Nanobody design against a DUF2528 family protein from Massilia

The starting design is a 126-residue nanobody (VHH) with no reliably predicted position on its target, a DUF2528 family protein from Massilia. Every structure and binding outcome here is computed, and none comes from an experiment.

Target sequence, possibly a single domain: MKRYVLTYDFMGNEVVVDIDHCICTDALLHEINNFWSEADFRLSQADDNVLHAVLKMLCCRVLHSSVADWNAMHEFKVKGVEGWPLLDGSAGITLVSVDDWEFDEEEVSIKEQAA

Starting nanobody: QVQLVESGGGLVQAGGSLRLSCAASGRTISTYAMGWFRQAQGKEREFVATINWSGGSTYYTNSVKGRFTISRDDATNTVYLQMNSLKPEDTAIYYCAAPKPFSLRPVDDPDGYAYWGQGTQVTVSS

Computed backbone of the complex, before any changes:
């Protein structure tokens, strides 16, 4: 079991997962990566490391879910998300934590344009 | 290979209760999520409830929340569906299902399930 802390650098948001590499094999990681299009691009951006390709994609998908659904933990660990195994440890991947989103109204800019 | 056999169905009056059982054989279910689906005459099979491999998480379709309870007993390799406050709309054949290993589908998607029982009829009269 290894713990990975995934950080979306622009926002500083963290996602923490535990991986049991005895269960979460490279074969499973390739199935996850190949579920959606552009698998080869994701691999090349991760220097052909399929674990890193999957973890980078996971971080983005979990953070997106935490905005859209308010409870990414429930979505990924209980309901299941298309393209992902349940992240409850049964497939060797456990979603441990997801940082909350913070939106600051002071960071909003407004520009009017003619329609 | 997993064989699933449902039991406990029957005829019951509205407001009544039934407990369905799903006996699994061929493999232990202790490492799998398990689900219940149902199919009314002339309709597609629909999701009812799921329980994760450890029994710590359950999920229900909205129309049965608060009335149905899914549970598991790994020592007897059995999954249960306790159905309370039954309505005529609950009339259907109820199926127990087990997923593919490492399914990449949500738990309410029947395409993620590889093993199905023969079903047990539940009929709720008004």
């Amino acid at each position: 079991m290894k713990r990975y802390v995934l950080t979306y650098d622009f926002m500083g948001n963290e996602v923490v997962v535990d991986i049991d590499h005895c269960i979460c094999t490279d074969a499973l990681l390739h199935e996850i990566n190949n579920f959606w299009s552009e698998a080869d691009f994701r691999l090349s951006q991760a220097d052909d490391n399929v674990l890193h390709a999957v973890l980078k994609m996971l971080c983005c998908r979990v953070l997106h879910s935490s905005v859209a659904d308010w409870n990414a933990m429930h979505e990924f660990k209980v309901k299941g998300v298309e393209g992902w195994p349940l992240l409850d440890g049964s497939a060797g991947i456990t979603l441990v934590s997801v940082d909350d989103w913070e939106f600051d109204e002071e960071e909003v800019s407004i520009k009017e344009q003619a329609a | 290979q997993v064989q699933l056999v449902e039991s406990g169905g029957g005829l019951v009056q509205a407001g009544g209760s039934l407990r369905l059982s799903c006996a699994a054989s061929g493999r232990t279910i202790s490492t799998y999520a398990m689900g219940w689906f149902r199919q009314a005459q002339g309709k597609e099979r629909e999701f009812v409830a799921t329980i994760n491999w450890s029994g710590g998480s359950t999920y229900y379709t909205n129309s049965v929340k608060g009335r149905f309870t899914i549970s598991r007993d790994d020592a007897t390799n059995t999954v249960y569906l306790q159905m309370n406050s039954l309505k005529p709309e609950d009339t259907a054949i109820y199926y127990c299902a087990a997923p593919k290993p490492f399914s990449l589908r949500p738990v309410d998607d029947p395409d993620g399930y590889a093993y199905w029982g023969q079903g047990t009829q539940v009929t709720v009269s008004s």

Residues are numbered sequentially along each chain, not by an antibody scheme. All edits are to the nanobody.

Mutant 1. F102Y, in CDR3, is predicted to improve binding. The nanobody now settles into a pose, with Tyr102 against the target's Leu28, Glu31 and Ala91 and hydrogen-bonded to Glu31. Tyrosine keeps the aromatic ring and adds a hydroxyl, which probably helps anchor it on this partly polar patch. This mutant becomes the current lead.

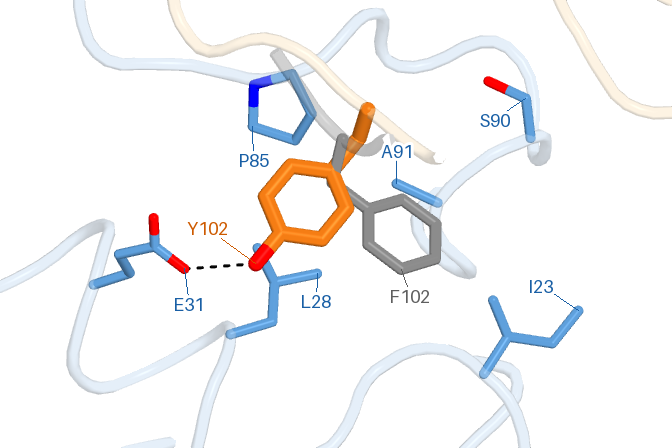
F102Y, with the old side chain gray, the new one orange and target residues, including Leu28, Glu31 and Ala91, blue. Throughout, dashed lines are the polar contacts of just the one model drawn; the text goes by what most predictions agree on, which may be fewer bonds.

Mutant 2. L104Q, in CDR3, is predicted to impair binding severely. Leu104 nestles among the target's Glu31, Ile32, Phe35, Gly83, Trp84 and Pro85, and forms a backbone-to-backbone hydrogen bond with Gly83. With glutamine, no dependable pose emerges. A polar amide is probably a poor fit for this largely hydrophobic site.

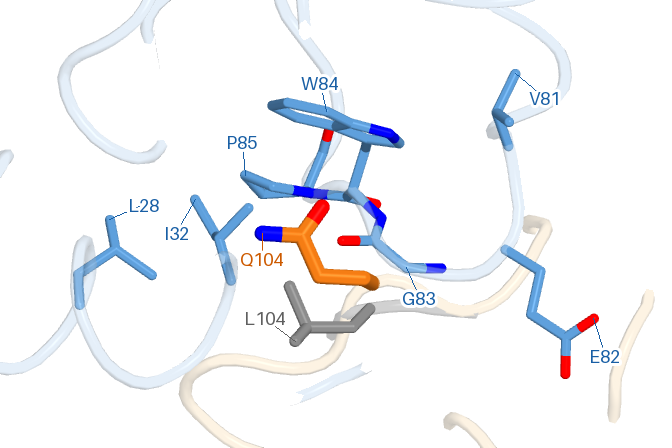
L104Q laid onto the earlier pose, near the target's Ile32, Gly83, Trp84 and Pro85.

Mutant 3. With S103I, in CDR3, predicted binding is greatly impaired. Ser103 only grazes the target's Trp84, Pro85 and Leu86, yet isoleucine leaves the placement uncertain. Such light contacts do not explain the loss; a bulky, branched side chain may distort the loop between Tyr102 and Leu104.

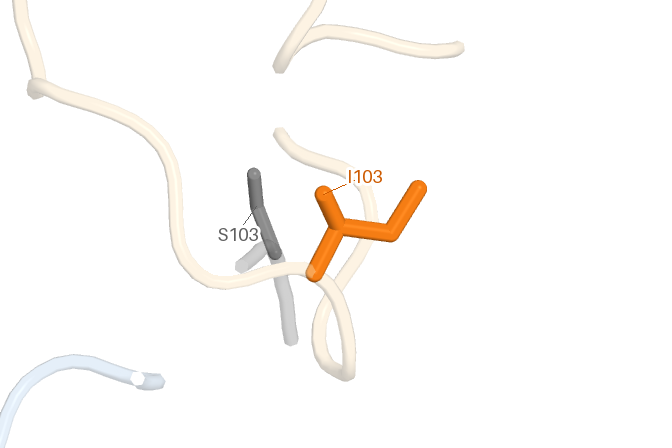
S103I laid onto the earlier pose, with no target residue close enough to draw.

Mutant 4. P110E, in CDR3, leaves predicted binding essentially unchanged. Neither proline nor glutamate makes lasting contact with the target, which may explain the tolerance. Elsewhere, the nanobody's Pro106 gains contact with target Val81, while its Trp53 loses a hydrogen bond to the backbone of target Asp88. The edit is not kept.

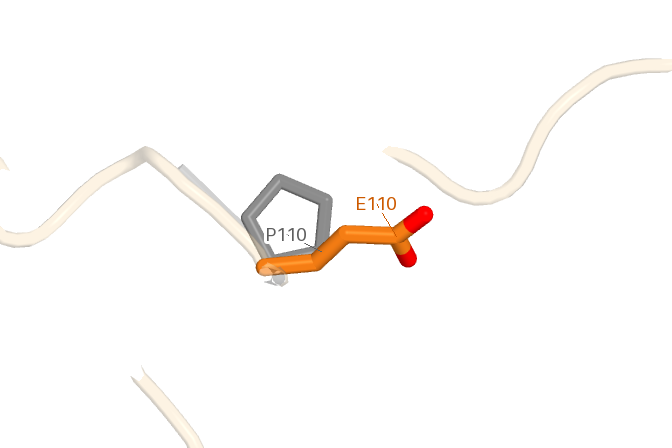
P110E, with no target residue close enough to draw.

Mutant 5. Y102R, in CDR3, is predicted to impair binding sharply. Tyr102 lies against the target's Leu28 and Ala91 and hydrogen-bonds to Glu31, whereas the arginine mutant cannot be placed with confidence. Arginine could in principle pair with Glu31, but a flexible, charged chain apparently cannot replace the ring.

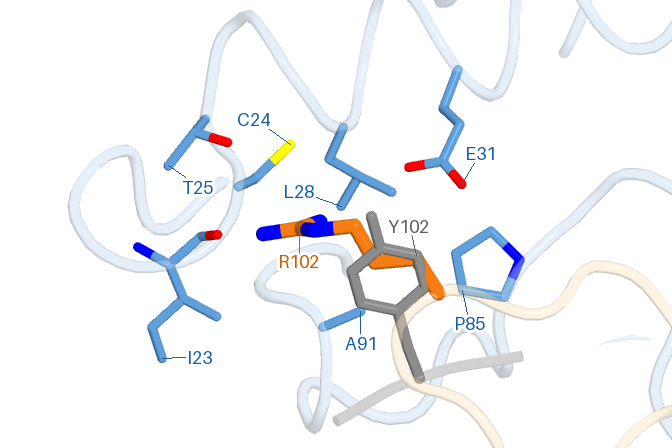
Y102R laid onto the earlier pose, near the target's Ile23, Leu28, Glu31 and Ala91.

Mutant 6. S57T in CDR2, with P99K and A114D in CDR3, is predicted to improve binding greatly. Ser57 only brushes the target's Val78, while Thr57, with its extra methyl group, rests against it. Pro99 has no lasting contact, while Lys99 lies against target Leu86, plausibly through its hydrocarbon stem. Position 114 makes no steady contact as either residue. The nanobody's Pro101 also gains contact with target Ser90, and Tyr102 now hydrogen-bonds to the backbone of target Ile23. This mutant alone cannot apportion the credit, and all three edits pass into the current lead.

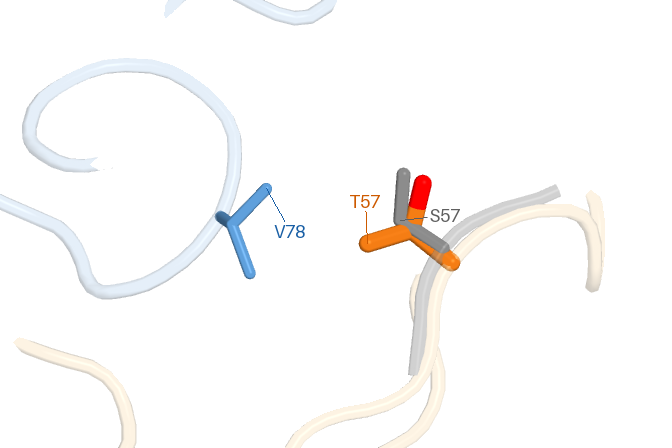
S57T beside the target's Val78.

Mutant 7. Y102F, restoring the original CDR3 residue, is predicted to impair binding heavily. In the current lead, Tyr102 sits against the target's Ile23, Leu28 and Ala91 and hydrogen-bonds to the Ile23 backbone. Phenylalanine lacks only the hydroxyl, yet the pose becomes unreliable, suggesting that this group still anchors the ring.

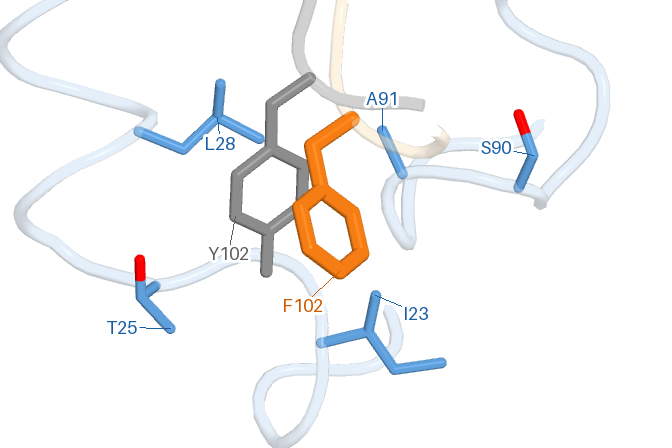
Y102F laid onto the earlier pose, near the target's Ile23, Leu28 and Ala91.

Mutant 8. R105E, in CDR3, greatly impairs predicted binding. Arg105 forms a salt bridge with the target's Glu82, and the edit puts a negative charge beside that same carboxylate. The cost could come from the lost bridge, the new repulsion or both.

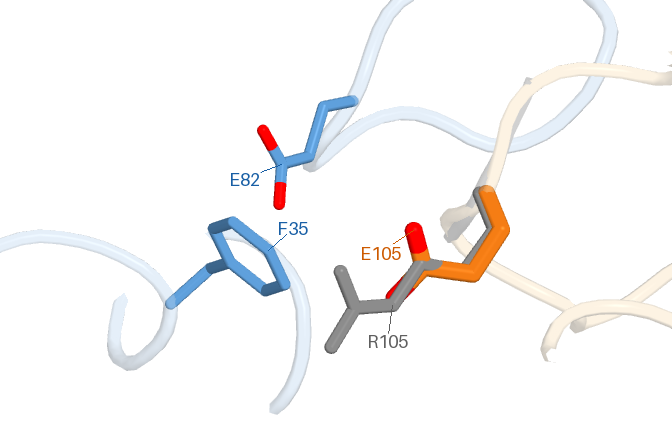
R105E with the target's Glu82 and Phe35.

Mutant 9. V107I, in CDR3, is predicted to impair binding. Valine and isoleucine both contact the target's Lys79 and Leu86, and both form a backbone-to-backbone hydrogen bond with Lys79. The contacts therefore offer no explanation, though the space may be too snug for an extra carbon.

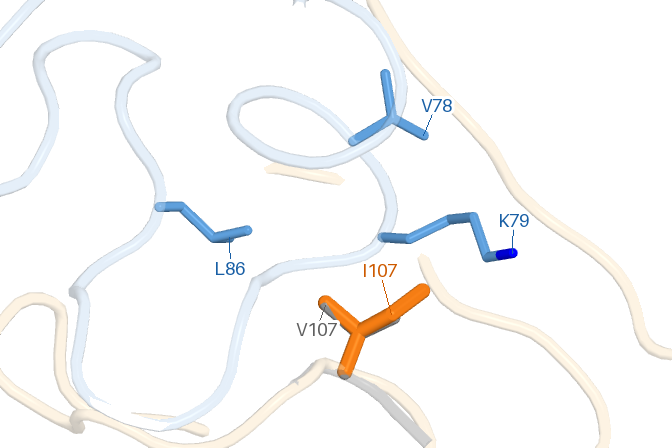
V107I with the target's Val78, Lys79 and Leu86.

Mutant 10. Combining A33L in CDR1 with L104I and P106V in CDR3 is predicted to impair binding severely. In the current lead, Ala33 skims target Leu86, Leu104 occupies the site around Ile32, Phe35 and Trp84, and Pro106 lies against Gly80 and Glu82. The mutant has no trustworthy pose. Added bulk at 33, altered branching at 104 or the loss of proline's rigidity could each be responsible.

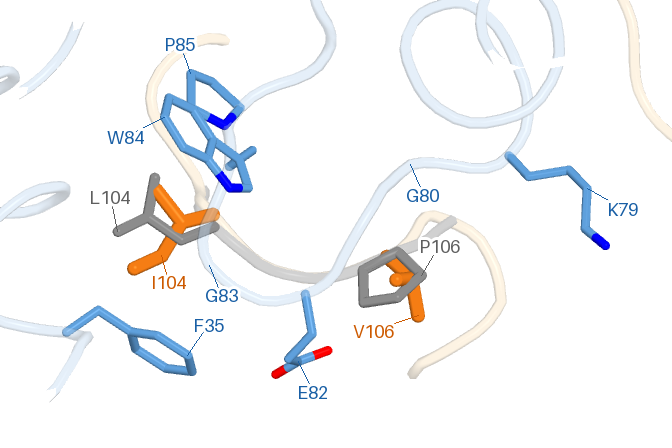
L104I and P106V near the target's Phe35, Gly80, Glu82 and Trp84.

Mutant 11. With R105M, in CDR3, predicted binding stays about the same. Methionine gives up the salt bridge to the target's Glu82 and lies against that residue instead. A long neutral side chain thus seems sufficient, which points to repulsion as the main problem with R105E. The current lead keeps Arg105.

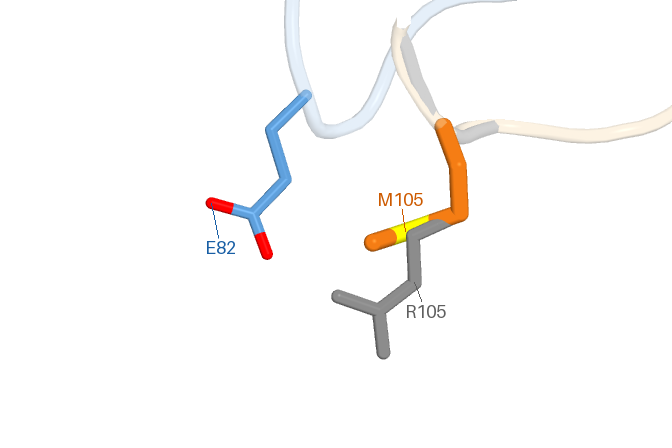
R105M beside the target's Glu82.

Mutant 12. T57I and Y59H in CDR2, together with Y102W in CDR3, are predicted to impair binding greatly. Ile57 retains the contact with target Val78, and His59 retains those with Val78 and Lys79. Trp102, however, loses tyrosine's hydrogen bond to target Ile23 and only grazes Leu28, Pro85 and Ala91. The nanobody's Asn52 gains a hydrogen bond to target Asp88, while Lys99 loses contact with Leu86. Y102W is the likeliest cause, given the other results at 102, but it is not tested alone.

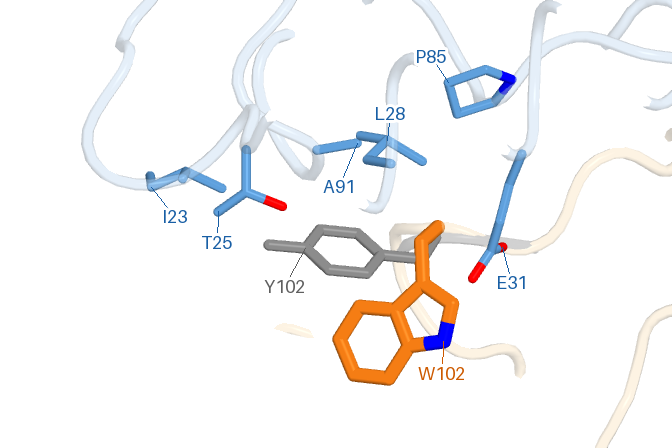
Y102W near the target's Ile23, Leu28, Pro85 and Ala91.

Mutant 13. K99N, in CDR3, is predicted to impair binding sharply. The shorter asparagine loses lysine's contact with target Leu86. The hydrogen bonds from the nanobody's Trp53 and Tyr102 to the target backbone at Asp88 and Ile23 also disappear, although Pro106 gains contact with target Val81. Lysine's reach seems to steady the wider interface, suggesting that P99K contributes to the gain in mutant 6.

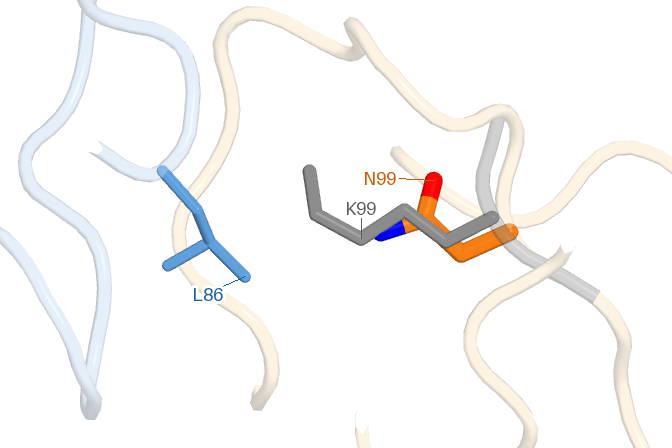
K99N with the target's Leu86.

Mutant 14. For Y59S in CDR2, with K99W and V107R in CDR3, the prediction is severely impaired binding. In the current lead, Tyr59 covers target Val78 and Lys79, Lys99 meets Leu86, and Val107 contacts Lys79 and Leu86. The mutant finds no convincing pose. Serine removes a ring, tryptophan adds bulk, and arginine may bring positive charge near Lys79, but their effects cannot be separated.

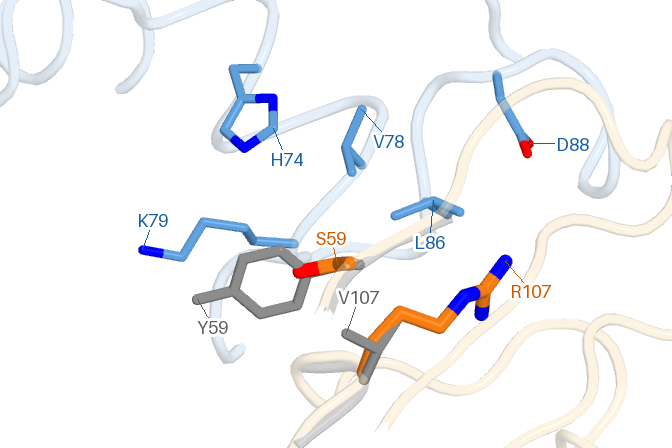
V107R and Y59S near the target's Val78, Lys79 and Leu86.

Mutant 15. L104R, in CDR3, is predicted to impair binding heavily. Leucine's fit against the target's Ile32, Phe35 and Trp84 gives way to an uncertain pose. As with glutamine, a polar group probably suits this site poorly, even with target Glu31 nearby as a possible partner.

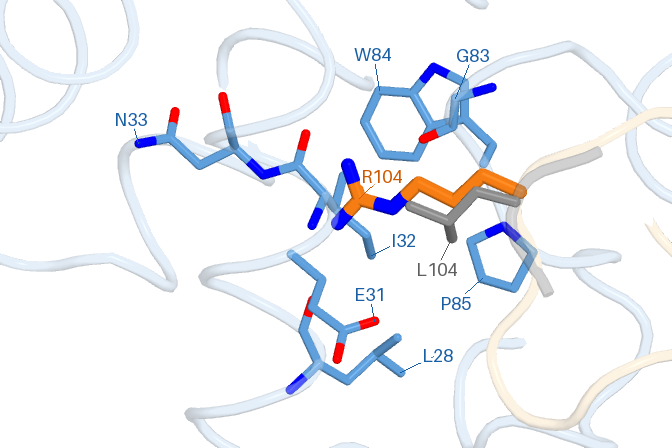
L104R laid onto the earlier pose, near the target's Glu31, Ile32 and Trp84.

Mutant 16. P101W, in CDR3, greatly impairs predicted binding. Pro101 sits against the target's Ser90 and Ala91, and with tryptophan the nanobody has no reliable placement. The large ring may crowd this target loop, or the proline may be needed to orient neighboring Tyr102.

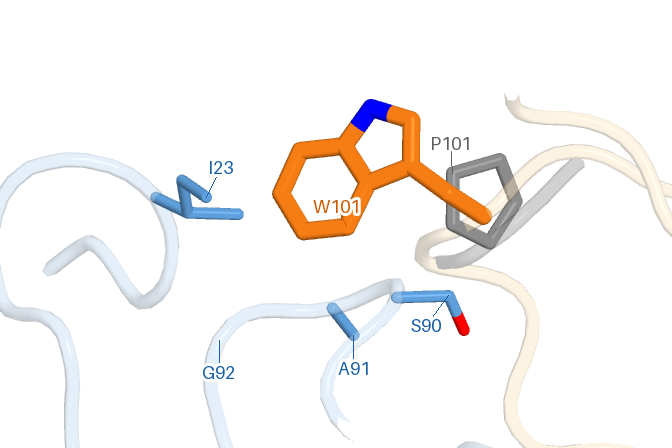
P101W laid onto the earlier pose, near the target's Ile23, Ser90 and Ala91.

Mutant 17. T31A in CDR1, W53H in CDR2 and V107W in CDR3 are together predicted to impair binding severely. In the current lead, Thr31 brushes target Ser90, Trp53 rests against Ser90 and hydrogen-bonds to the Asp88 backbone, and Val107 contacts Lys79 and Leu86. No dependable pose remains. Crowding at 107 would agree with the V107I result, but the other edits may contribute.

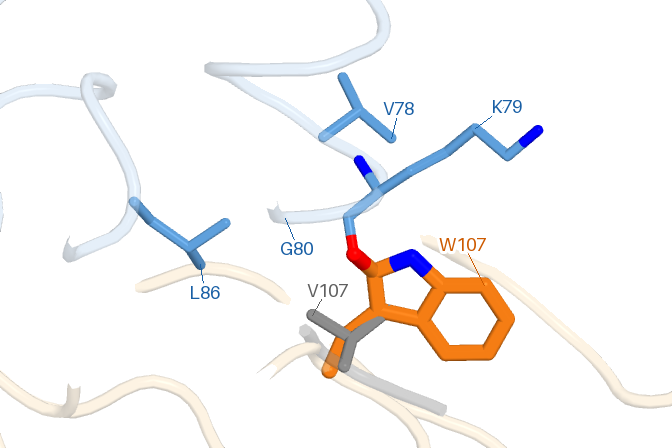
V107W near the target's Val78, Lys79, Gly80 and Leu86.

The best design overall is mutant 6, which carries S57T, P99K, F102Y and A114D. Its predicted binding is greatly improved over the start, though confidence in the modelled interface is only moderate.

Final nanobody: QVQLVESGGGLVQAGGSLRLSCAASGRTISTYAMGWFRQAQGKEREFVATINWSGGTTYYTNSVKGRFTISRDDATNTVYLQMNSLKPEDTAIYYCAAKKPYSLRPVDDPDGYDYWGQGTQVTVSS

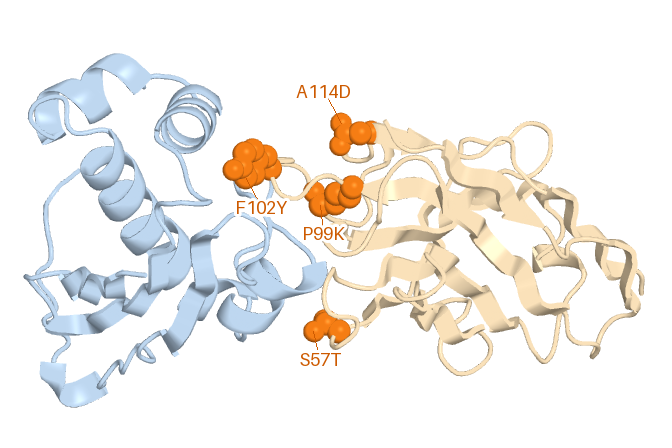
The final complex, with the target pale blue, the nanobody pale orange and side chains that differ from the start as orange spheres.

On this target, the predictions favor an interface carried mainly by CDR3. Position 102 calls for tyrosine, with its ring against target Ile23, Leu28 and Ala91 and its hydroxyl available for hydrogen bonding. Position 104 favors leucine in the hydrophobic site around target Ile32, Phe35 and Trp84. Lysine at 99 reaches target Leu86, compact valine at 107 fits against Lys79 and Leu86, and either arginine or methionine serves at 105 beside Glu82. Pro101 and Ser103 are best left in place. Pro106 and the CDR2 residues Trp53, Thr57 and Tyr59 complete the interface, though none is tested alone.

The predictions argue against polar or charged side chains at 104, a negative charge at 105, a short residue at 99, loss of the tyrosine at 102, and added bulk at 101, 103 or 107.